Side-chain edits to a minibinder against a Hymenobacter immunity protein

The target is an immunity protein 35 domain-containing protein from Hymenobacter, possibly a single domain of it: MLTKQEARRVAQTALAVIQEMPGNADLGLVLIGPLATESDLAWVFPFNTSEYVQTGNVGAMAVGVGPILVNRATGVPFVAPPMPLEHLLAQYAASNGEPYNWF

The starting design is a 91-residue minibinder: DEEEEEEEKMSKLIKKAKKEMMKIAKDFEEEYPDPSSATKEALDEFVAKILDVVEETTKKMPGKGRRRRRRVLYRIAINIIVMIVVAVKNA

Modelled complex:
């Protein structure tokens, strides 16, 4: 099973991909380290813009983003939709952590 | 009625786009069974193909709900892209 450090490395690579997508060039996206959460099936890494994280300025907040989940067994990342964490983890477990089946 | 028919058309468009994006990803995985062998040019082409599906599908959407449905489609695309690129870079 992946350690938190191994999972964070995966999440950081996933975040870099998101950062490089069209329309995101002006965003400075960061993982929110203190909010990282361990769960049975996945490590959970919330993220947002550096400005929002540092200042609390709602105007800088990236909207419509959920955390990056990293499957503890496979290391496969999933860029989750925004929803309460308990609901997200329940749906993740129901899909057996396979992002292709979600949506 | 019209609302129900329009929603069914939107759902079919998203399902078709998802299937197309998944086929592009499967073709990539078959071409690069060792992900570390994929070049940057191959990854860039892969990403471009996925994003083209999003753009072409968005053009077919009715104006009502287009923004919301495009957001769903884009989330699917991002997840497919992230999965492939992470496998290549972290291999």
């Amino acid at each position: 099973m992946l350690t938190k450090q191994e999972a964070r490395r995966v999440a950081q690579t996933a975040l870099a991909v998101i950062q490089e997508m069209p329309g995101n060039a002006d965003l400075g996206l960061v993982l929110i380290g203190p909010l990282a959460t361990e769960s049975d099936l996945a490590w959970v890494f919330p993220f947002n813009t550096s400005e929002y994280v540092q200042t609390g300025n709602v105007g800088a907040m990236a909207v419509g983003v959920g955390p990056i989940l990293v499957n503890r067994a496979t290391g496969v990342p999933f860029v989750a939709p925004p929803m309460p964490l308990e609901h997200l983890l329940a749906q993740y477990a129901a899909s057996n952590g396979e992002p292709y089946n979600w949506f | 009625d019209e609302e129900e028919e329009e929603e069914e058309k939107m759902s079919k468009l998203i399902k078709k786009a998802k299937k197309e994006m998944m086929k592009i990803a499967k073709d990539f995985e078959e071409e690069y069974p060792d992900p570390s062998s994929a070049t940057k040019e191959a990854l860039d082409e892969f990403v471009a193909k996925i994003l083209d599906v999003v753009e072409e599908t968005t053009k077919k959407m009715p104006g009502k709900g287009r923004r919301r449905r495009r957001r769903v489609l884009y989330r699917i695309a991002i997840n497919i892209i992230v999965m492939i690129v992470v496998a290549v870079k972290n291999a």

The site on the target comprises a helix bearing Val10, Thr13, Ala14 and Val17, a loop with Met21 and Pro22, a strand from Val76 to Ala80, and the C-terminal Tyr100 and Phe103. The binder meets it mainly through its third helix. All structures and binding effects described here are computed, and none is measured. Each variant edits the working design, the best binder so far, and is compared with it.

The first variant changes isoleucine 78 to methionine and methionine 83 to leucine, both in the third helix, and predicted binding is unchanged. Met78 keeps the target's Met21 and Val79 and adds Ile18 and Val65, while Leu83 still rests on the target's Tyr100. Binder Met22 and Ile80 lose that tyrosine, so gains and losses may cancel.

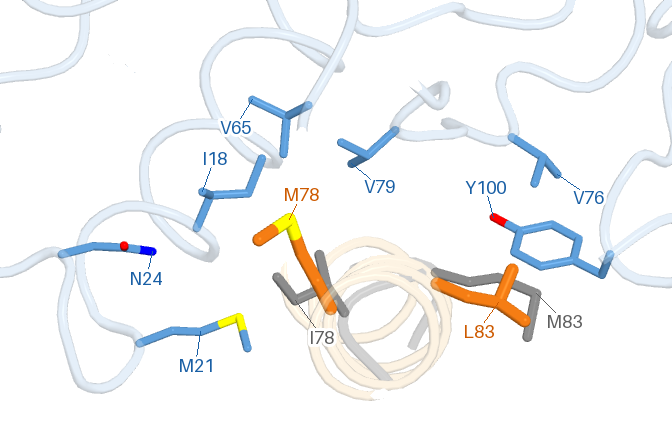
Isoleucine 78 to methionine and methionine 83 to leucine near target Ile18, Met21, Val65, Val79 and Tyr100, with old side chains gray, new ones orange and target residues blue. Throughout, dashed lines are the polar contacts of just the one model drawn; some don't hold up in repeat predictions, and the text doesn't count them.

Glycine 65 to isoleucine, in a binder loop, scores level with the working design. Neither residue makes a lasting contact with the target, so the added hydrophobic surface has no partner there.

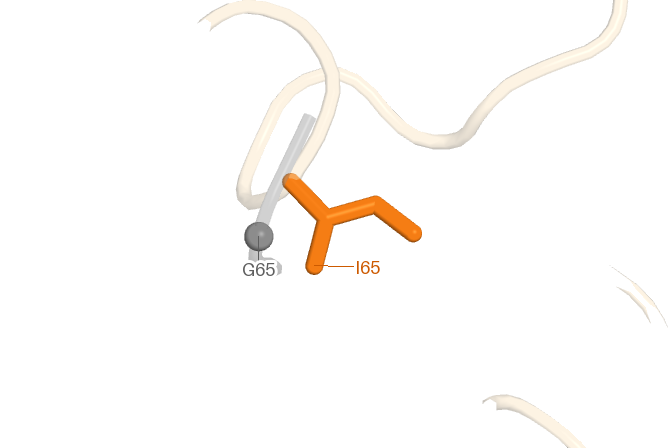
Glycine 65 to isoleucine, with no target residue close enough to draw.

Lysine 18 to isoleucine in the first helix, with valine 86 to tyrosine in the third, is predicted to impair binding severely. Hydrogen bonds from the lysine to the backbone of target Tyr100 and Phe103 give way to packing on Phe103. Val86 fits against the target's Thr13, Ala14 and Pro77, whereas the tyrosine leaves the last two for Val10. The ring may be too large for that space, although either edit could be responsible.

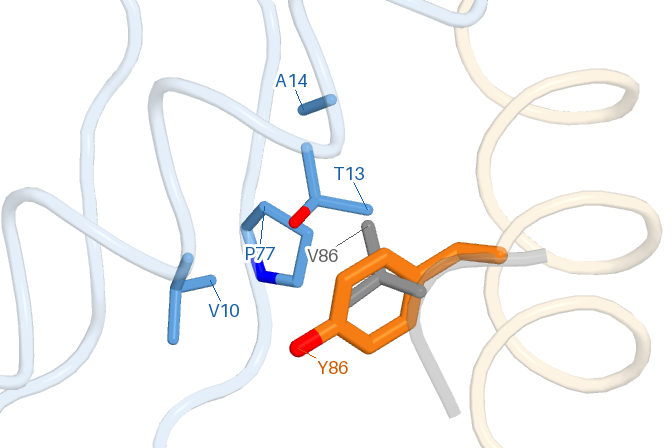
Valine 86 to tyrosine beside target Val10, Thr13, Ala14 and Pro77.

With methionine 22 to leucine, in the first helix, predicted binding holds steady. The shorter side chain no longer reaches the target's Tyr100, which suggests that this contact contributes little.

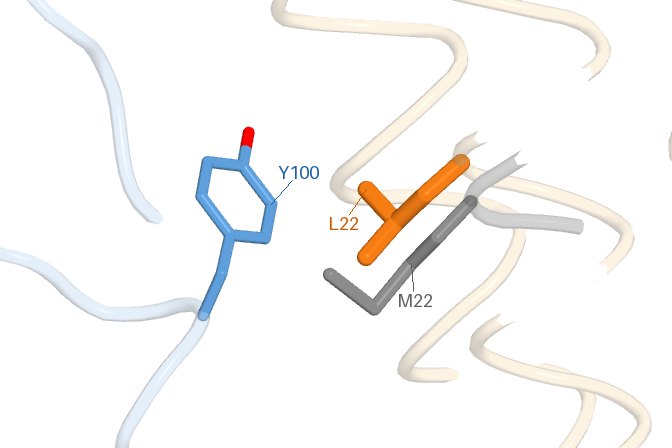
Methionine 22 to leucine near target Tyr100.

Isoleucine 76 to leucine and isoleucine 81 to tyrosine, both in the third helix, give a much poorer predicted binder. Leu76 stays on the target's Phe103, and Tyr81 adds target Val17 to the existing Met21 contact. However, binder Arg75, Ile80 and Val82 lose target Phe103, Tyr100 and Val79, respectively. The bulky ring may unsettle the helix's fit, but it is not tested alone.

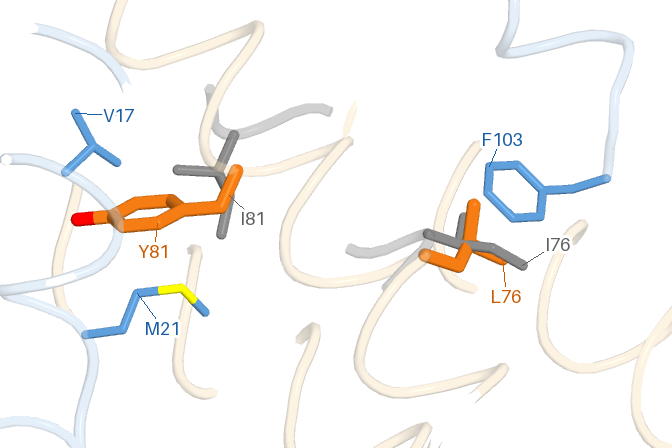
Isoleucine 81 to tyrosine and isoleucine 76 to leucine, with target Val17, Met21 and Phe103.

Lysine 18 to valine leaves predicted binding essentially unchanged. The valine forfeits both hydrogen bonds and only grazes the target's Phe103. Those bonds therefore seem dispensable, perhaps because water can replace them. This points to Tyr86 as the likelier cause of the earlier drop, though isoleucine at 18 could behave differently from valine.

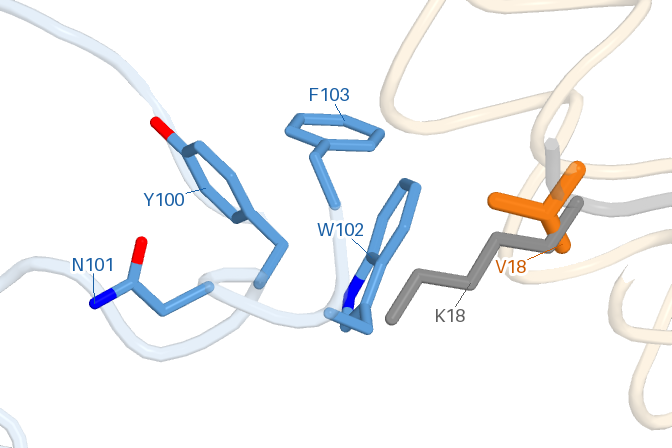
Lysine 18 to valine beside target Tyr100, Asn101, Trp102 and Phe103.

Tyrosine 74 to phenylalanine, in the third helix, scores about the same as the working design. The tyrosine only brushes the target's Met21 and Pro22. Without its hydroxyl the ring settles against Met21, to no evident advantage.

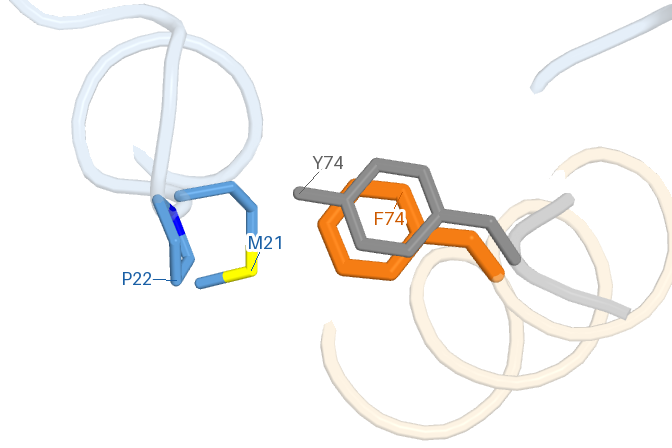
Tyrosine 74 to phenylalanine near target Met21 and Pro22.

Predicted binding is reduced by leucine 51 to tryptophan in the second helix together with arginine 75 to isoleucine in the third. Position 51 moves from the target's Pro22 to Met21, which binder Ile81 no longer touches, so the large indole may crowd its neighbour out. Ile75 preserves the arginine's packing on target Pro81 and Phe103 but removes a charge. The two effects cannot be separated.

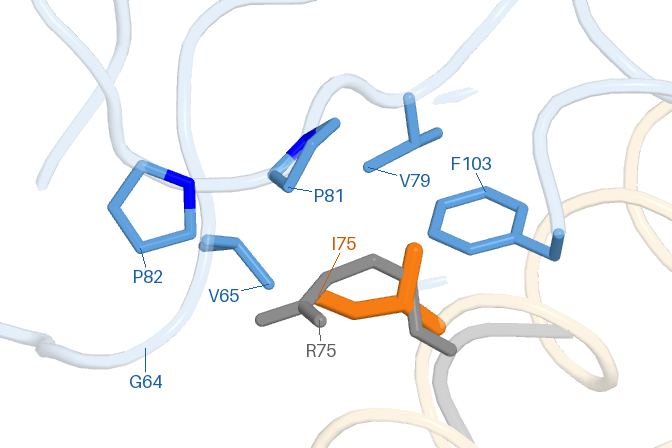
Arginine 75 to isoleucine among target Gly64, Val79, Pro81, Pro82 and Phe103.

The variant combining leucine 51 to methionine and isoleucine 81 to phenylalanine scores far below the working design. Met51 gives up the target's Pro22 and scarcely reaches Met21, on which Phe81 still packs. Binder Arg75, Ile80 and Val82 lose the same contacts as with Tyr81. The repeated pattern suggests that a ring fits poorly at 81, with or without a hydroxyl, although both variants carry a second edit.

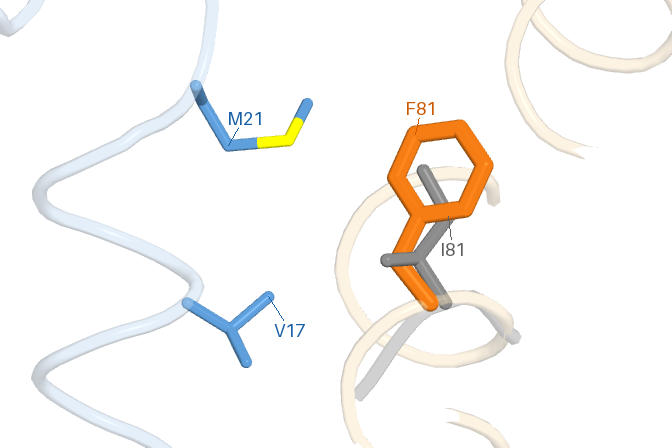
Isoleucine 81 to phenylalanine beside target Val17 and Met21.

Methionine 83 to valine is predicted to improve binding. The methionine lies against the target's Tyr100, while the valine packs on Pro77 in the target strand. Binder Asn79 also gains target Phe103, and Val86 gains Val10. A short, branched side chain plausibly lets the helix sit more snugly, a benefit not seen in the variant with the longer leucine. This variant becomes the working design.

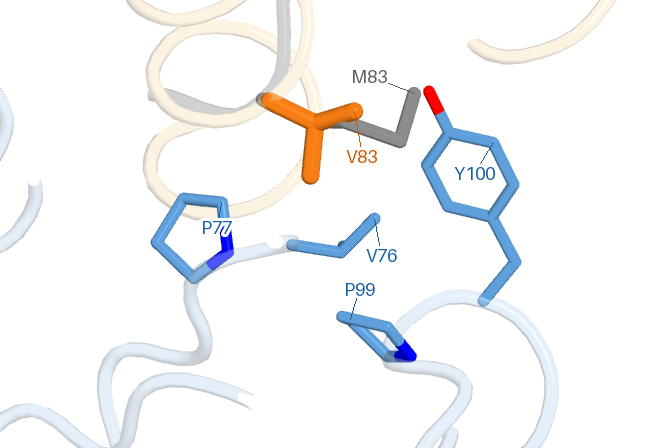
Methionine 83 to valine among target Val76, Pro77, Pro99 and Tyr100.

Arginine 75 to histidine makes no appreciable difference to predicted binding. The histidine retains the target's Pro81 and Phe103 and adds a hydrogen bond to the backbone of target Val79. A full positive charge thus appears unnecessary here, and the new bond may only repay the cost of shedding water.

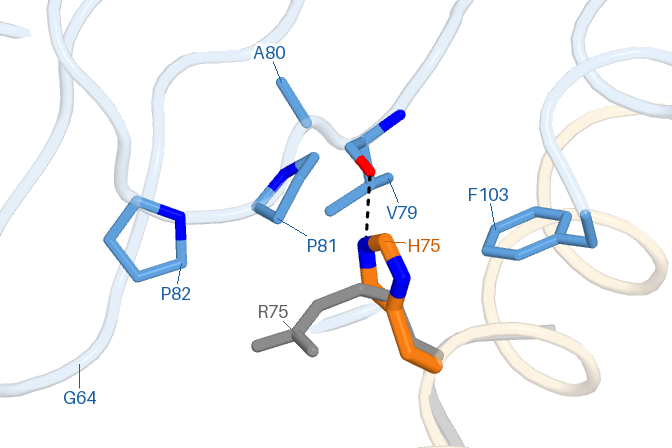
Arginine 75 to histidine among target Gly64, Val79, Pro81 and Phe103.

Asparagine 90 to phenylalanine, at the end of the third helix, leaves predicted binding where it was. A hydrogen bond to the target's Thr13 is exchanged for packing on its Arg9, Val10 and Thr13. Binder Val86 loses target Ala14 and Lys89 loses Thr13, which may offset the wider coverage.

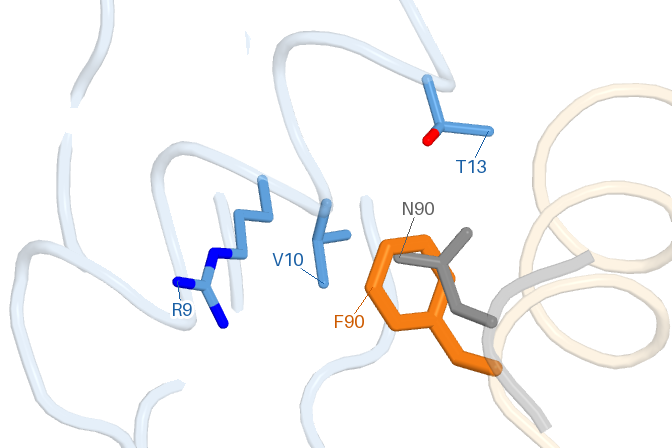
Asparagine 90 to phenylalanine against target Arg9, Val10 and Thr13.

Tyrosine 74 to leucine with asparagine 90 to leucine scores above the working design. Position 74 gives up its contact with the target's Met21. Leu90 replaces the hydrogen bond with packing on the same three target residues as Phe90, but binder Val86 keeps Ala14 and Lys89 keeps Thr13. Leucine may cover this patch without disturbing its neighbours, and it also favors helices, though neither edit is isolated. Both are carried into the working design.

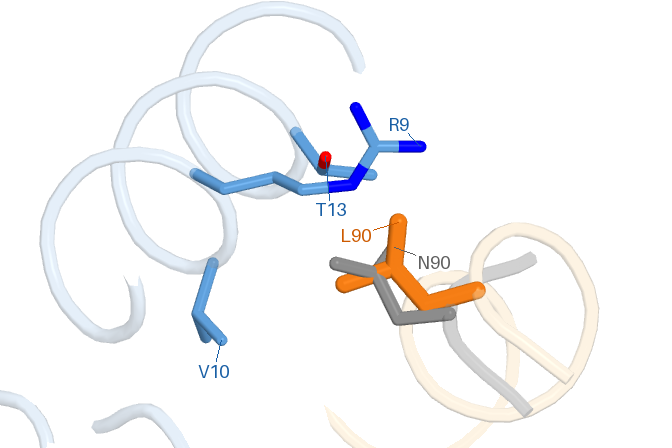
Asparagine 90 to leucine against target Arg9, Val10 and Thr13.

Valine 47 to glutamine in the second helix, with leucine 90 to alanine, yields a poorer predicted binder. Gln47 packs on the target's Met21, which the valine hardly reaches. Ala90 is too short to retain target Arg9, Val10 and Thr13, and binder Val86 and Lys89 again lose Ala14 and Thr13. This is consistent with useful packing by Leu90, although the polar glutamine may share the blame.

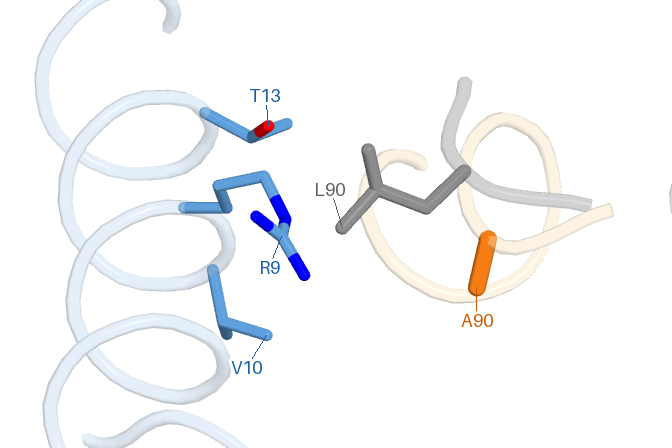
Leucine 90 to alanine near target Arg9, Val10 and Thr13.

Valine 47 to alanine with asparagine 79 to tyrosine, in the third helix, is predicted to impair binding. Ala47 loses only a marginal contact with the target's Met21. Asn79 packs on target Phe78 and Val79 and hydrogen-bonds to the Val79 backbone. The tyrosine keeps Phe78 but trades Val79 for Pro99 and Tyr100, while binder Ile80 and Val83, both on Tyr100 in the working design, lose it. The lost bond and added bulk are the likelier causes, though the pairing leaves this open.

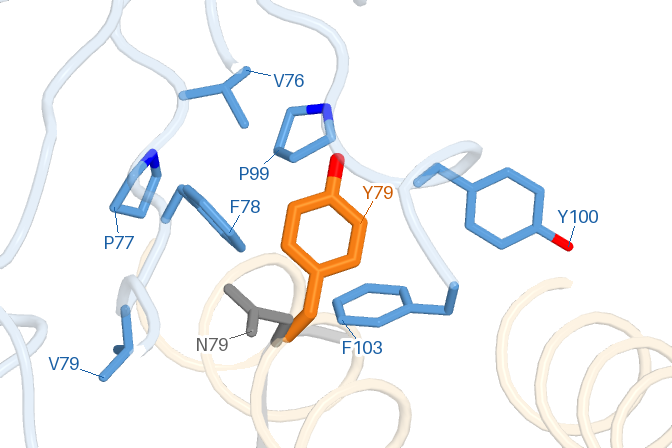
Asparagine 79 to tyrosine among target Phe78, Val79, Pro99 and Tyr100.

Valine 47 to leucine with isoleucine 78 to phenylalanine greatly reduces predicted binding. Leu47 makes no stable contact with the target. Ile78 spans the target's Ile18 and Met21, whereas Phe78 touches only Met21, and binder Val83 loses target Tyr100. A rigid ring may fit badly where a flexible methionine seemed tolerated, but these modest contact changes do not fully explain so large a drop.

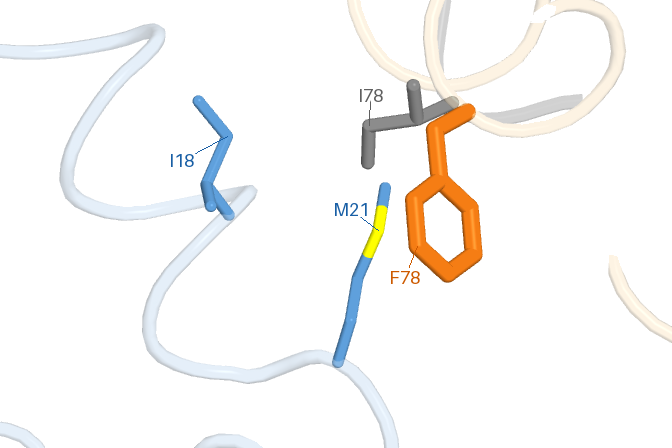
Isoleucine 78 to phenylalanine beside target Ile18 and Met21.

The best design carries tyrosine 74 to leucine, methionine 83 to valine and asparagine 90 to leucine. It scores above the starting design, and its interface is predicted with confidence: DEEEEEEEKMSKLIKKAKKEMMKIAKDFEEEYPDPSSATKEALDEFVAKILDVVEETTKKMPGKGRRRRRRVLLRIAINIIVVIVVAVKLA

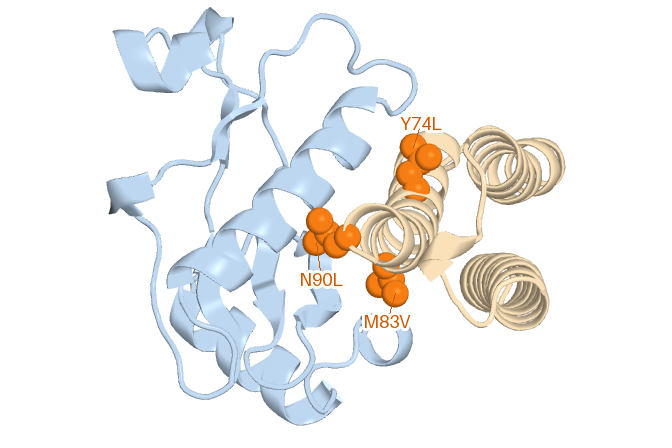
The final complex, with the target pale blue, the binder pale orange and side chains that differ from the start as orange spheres.

The predictions favor a binder helix that meets this target with compact aliphatic side chains. Binder Ile78 and Ile81 cover the target's Met21, while Val82, Val85 and Val86 line the target helix at Thr13, Ala14 and Val17, with Val82 and Val86 also reaching Pro77. Valine at 83, beside the target strand and Tyr100, is the only edit that improves predicted binding alone. Leucine at 90, over target Arg9, Val10 and Thr13, is favored in combination with leucine at 74. Asn79 supplies a hydrogen bond to the strand backbone that appears worth keeping, as does Leu51 on target Pro22. Arginine or histidine serves at 75, against target Pro81 and Phe103, and positions 18, 22 and 65 tolerate the single edits tried. The predictions chiefly argue against aromatic rings at binder positions 51, 78, 79, 81 and 86, with the reservation that each was tried alongside another edit.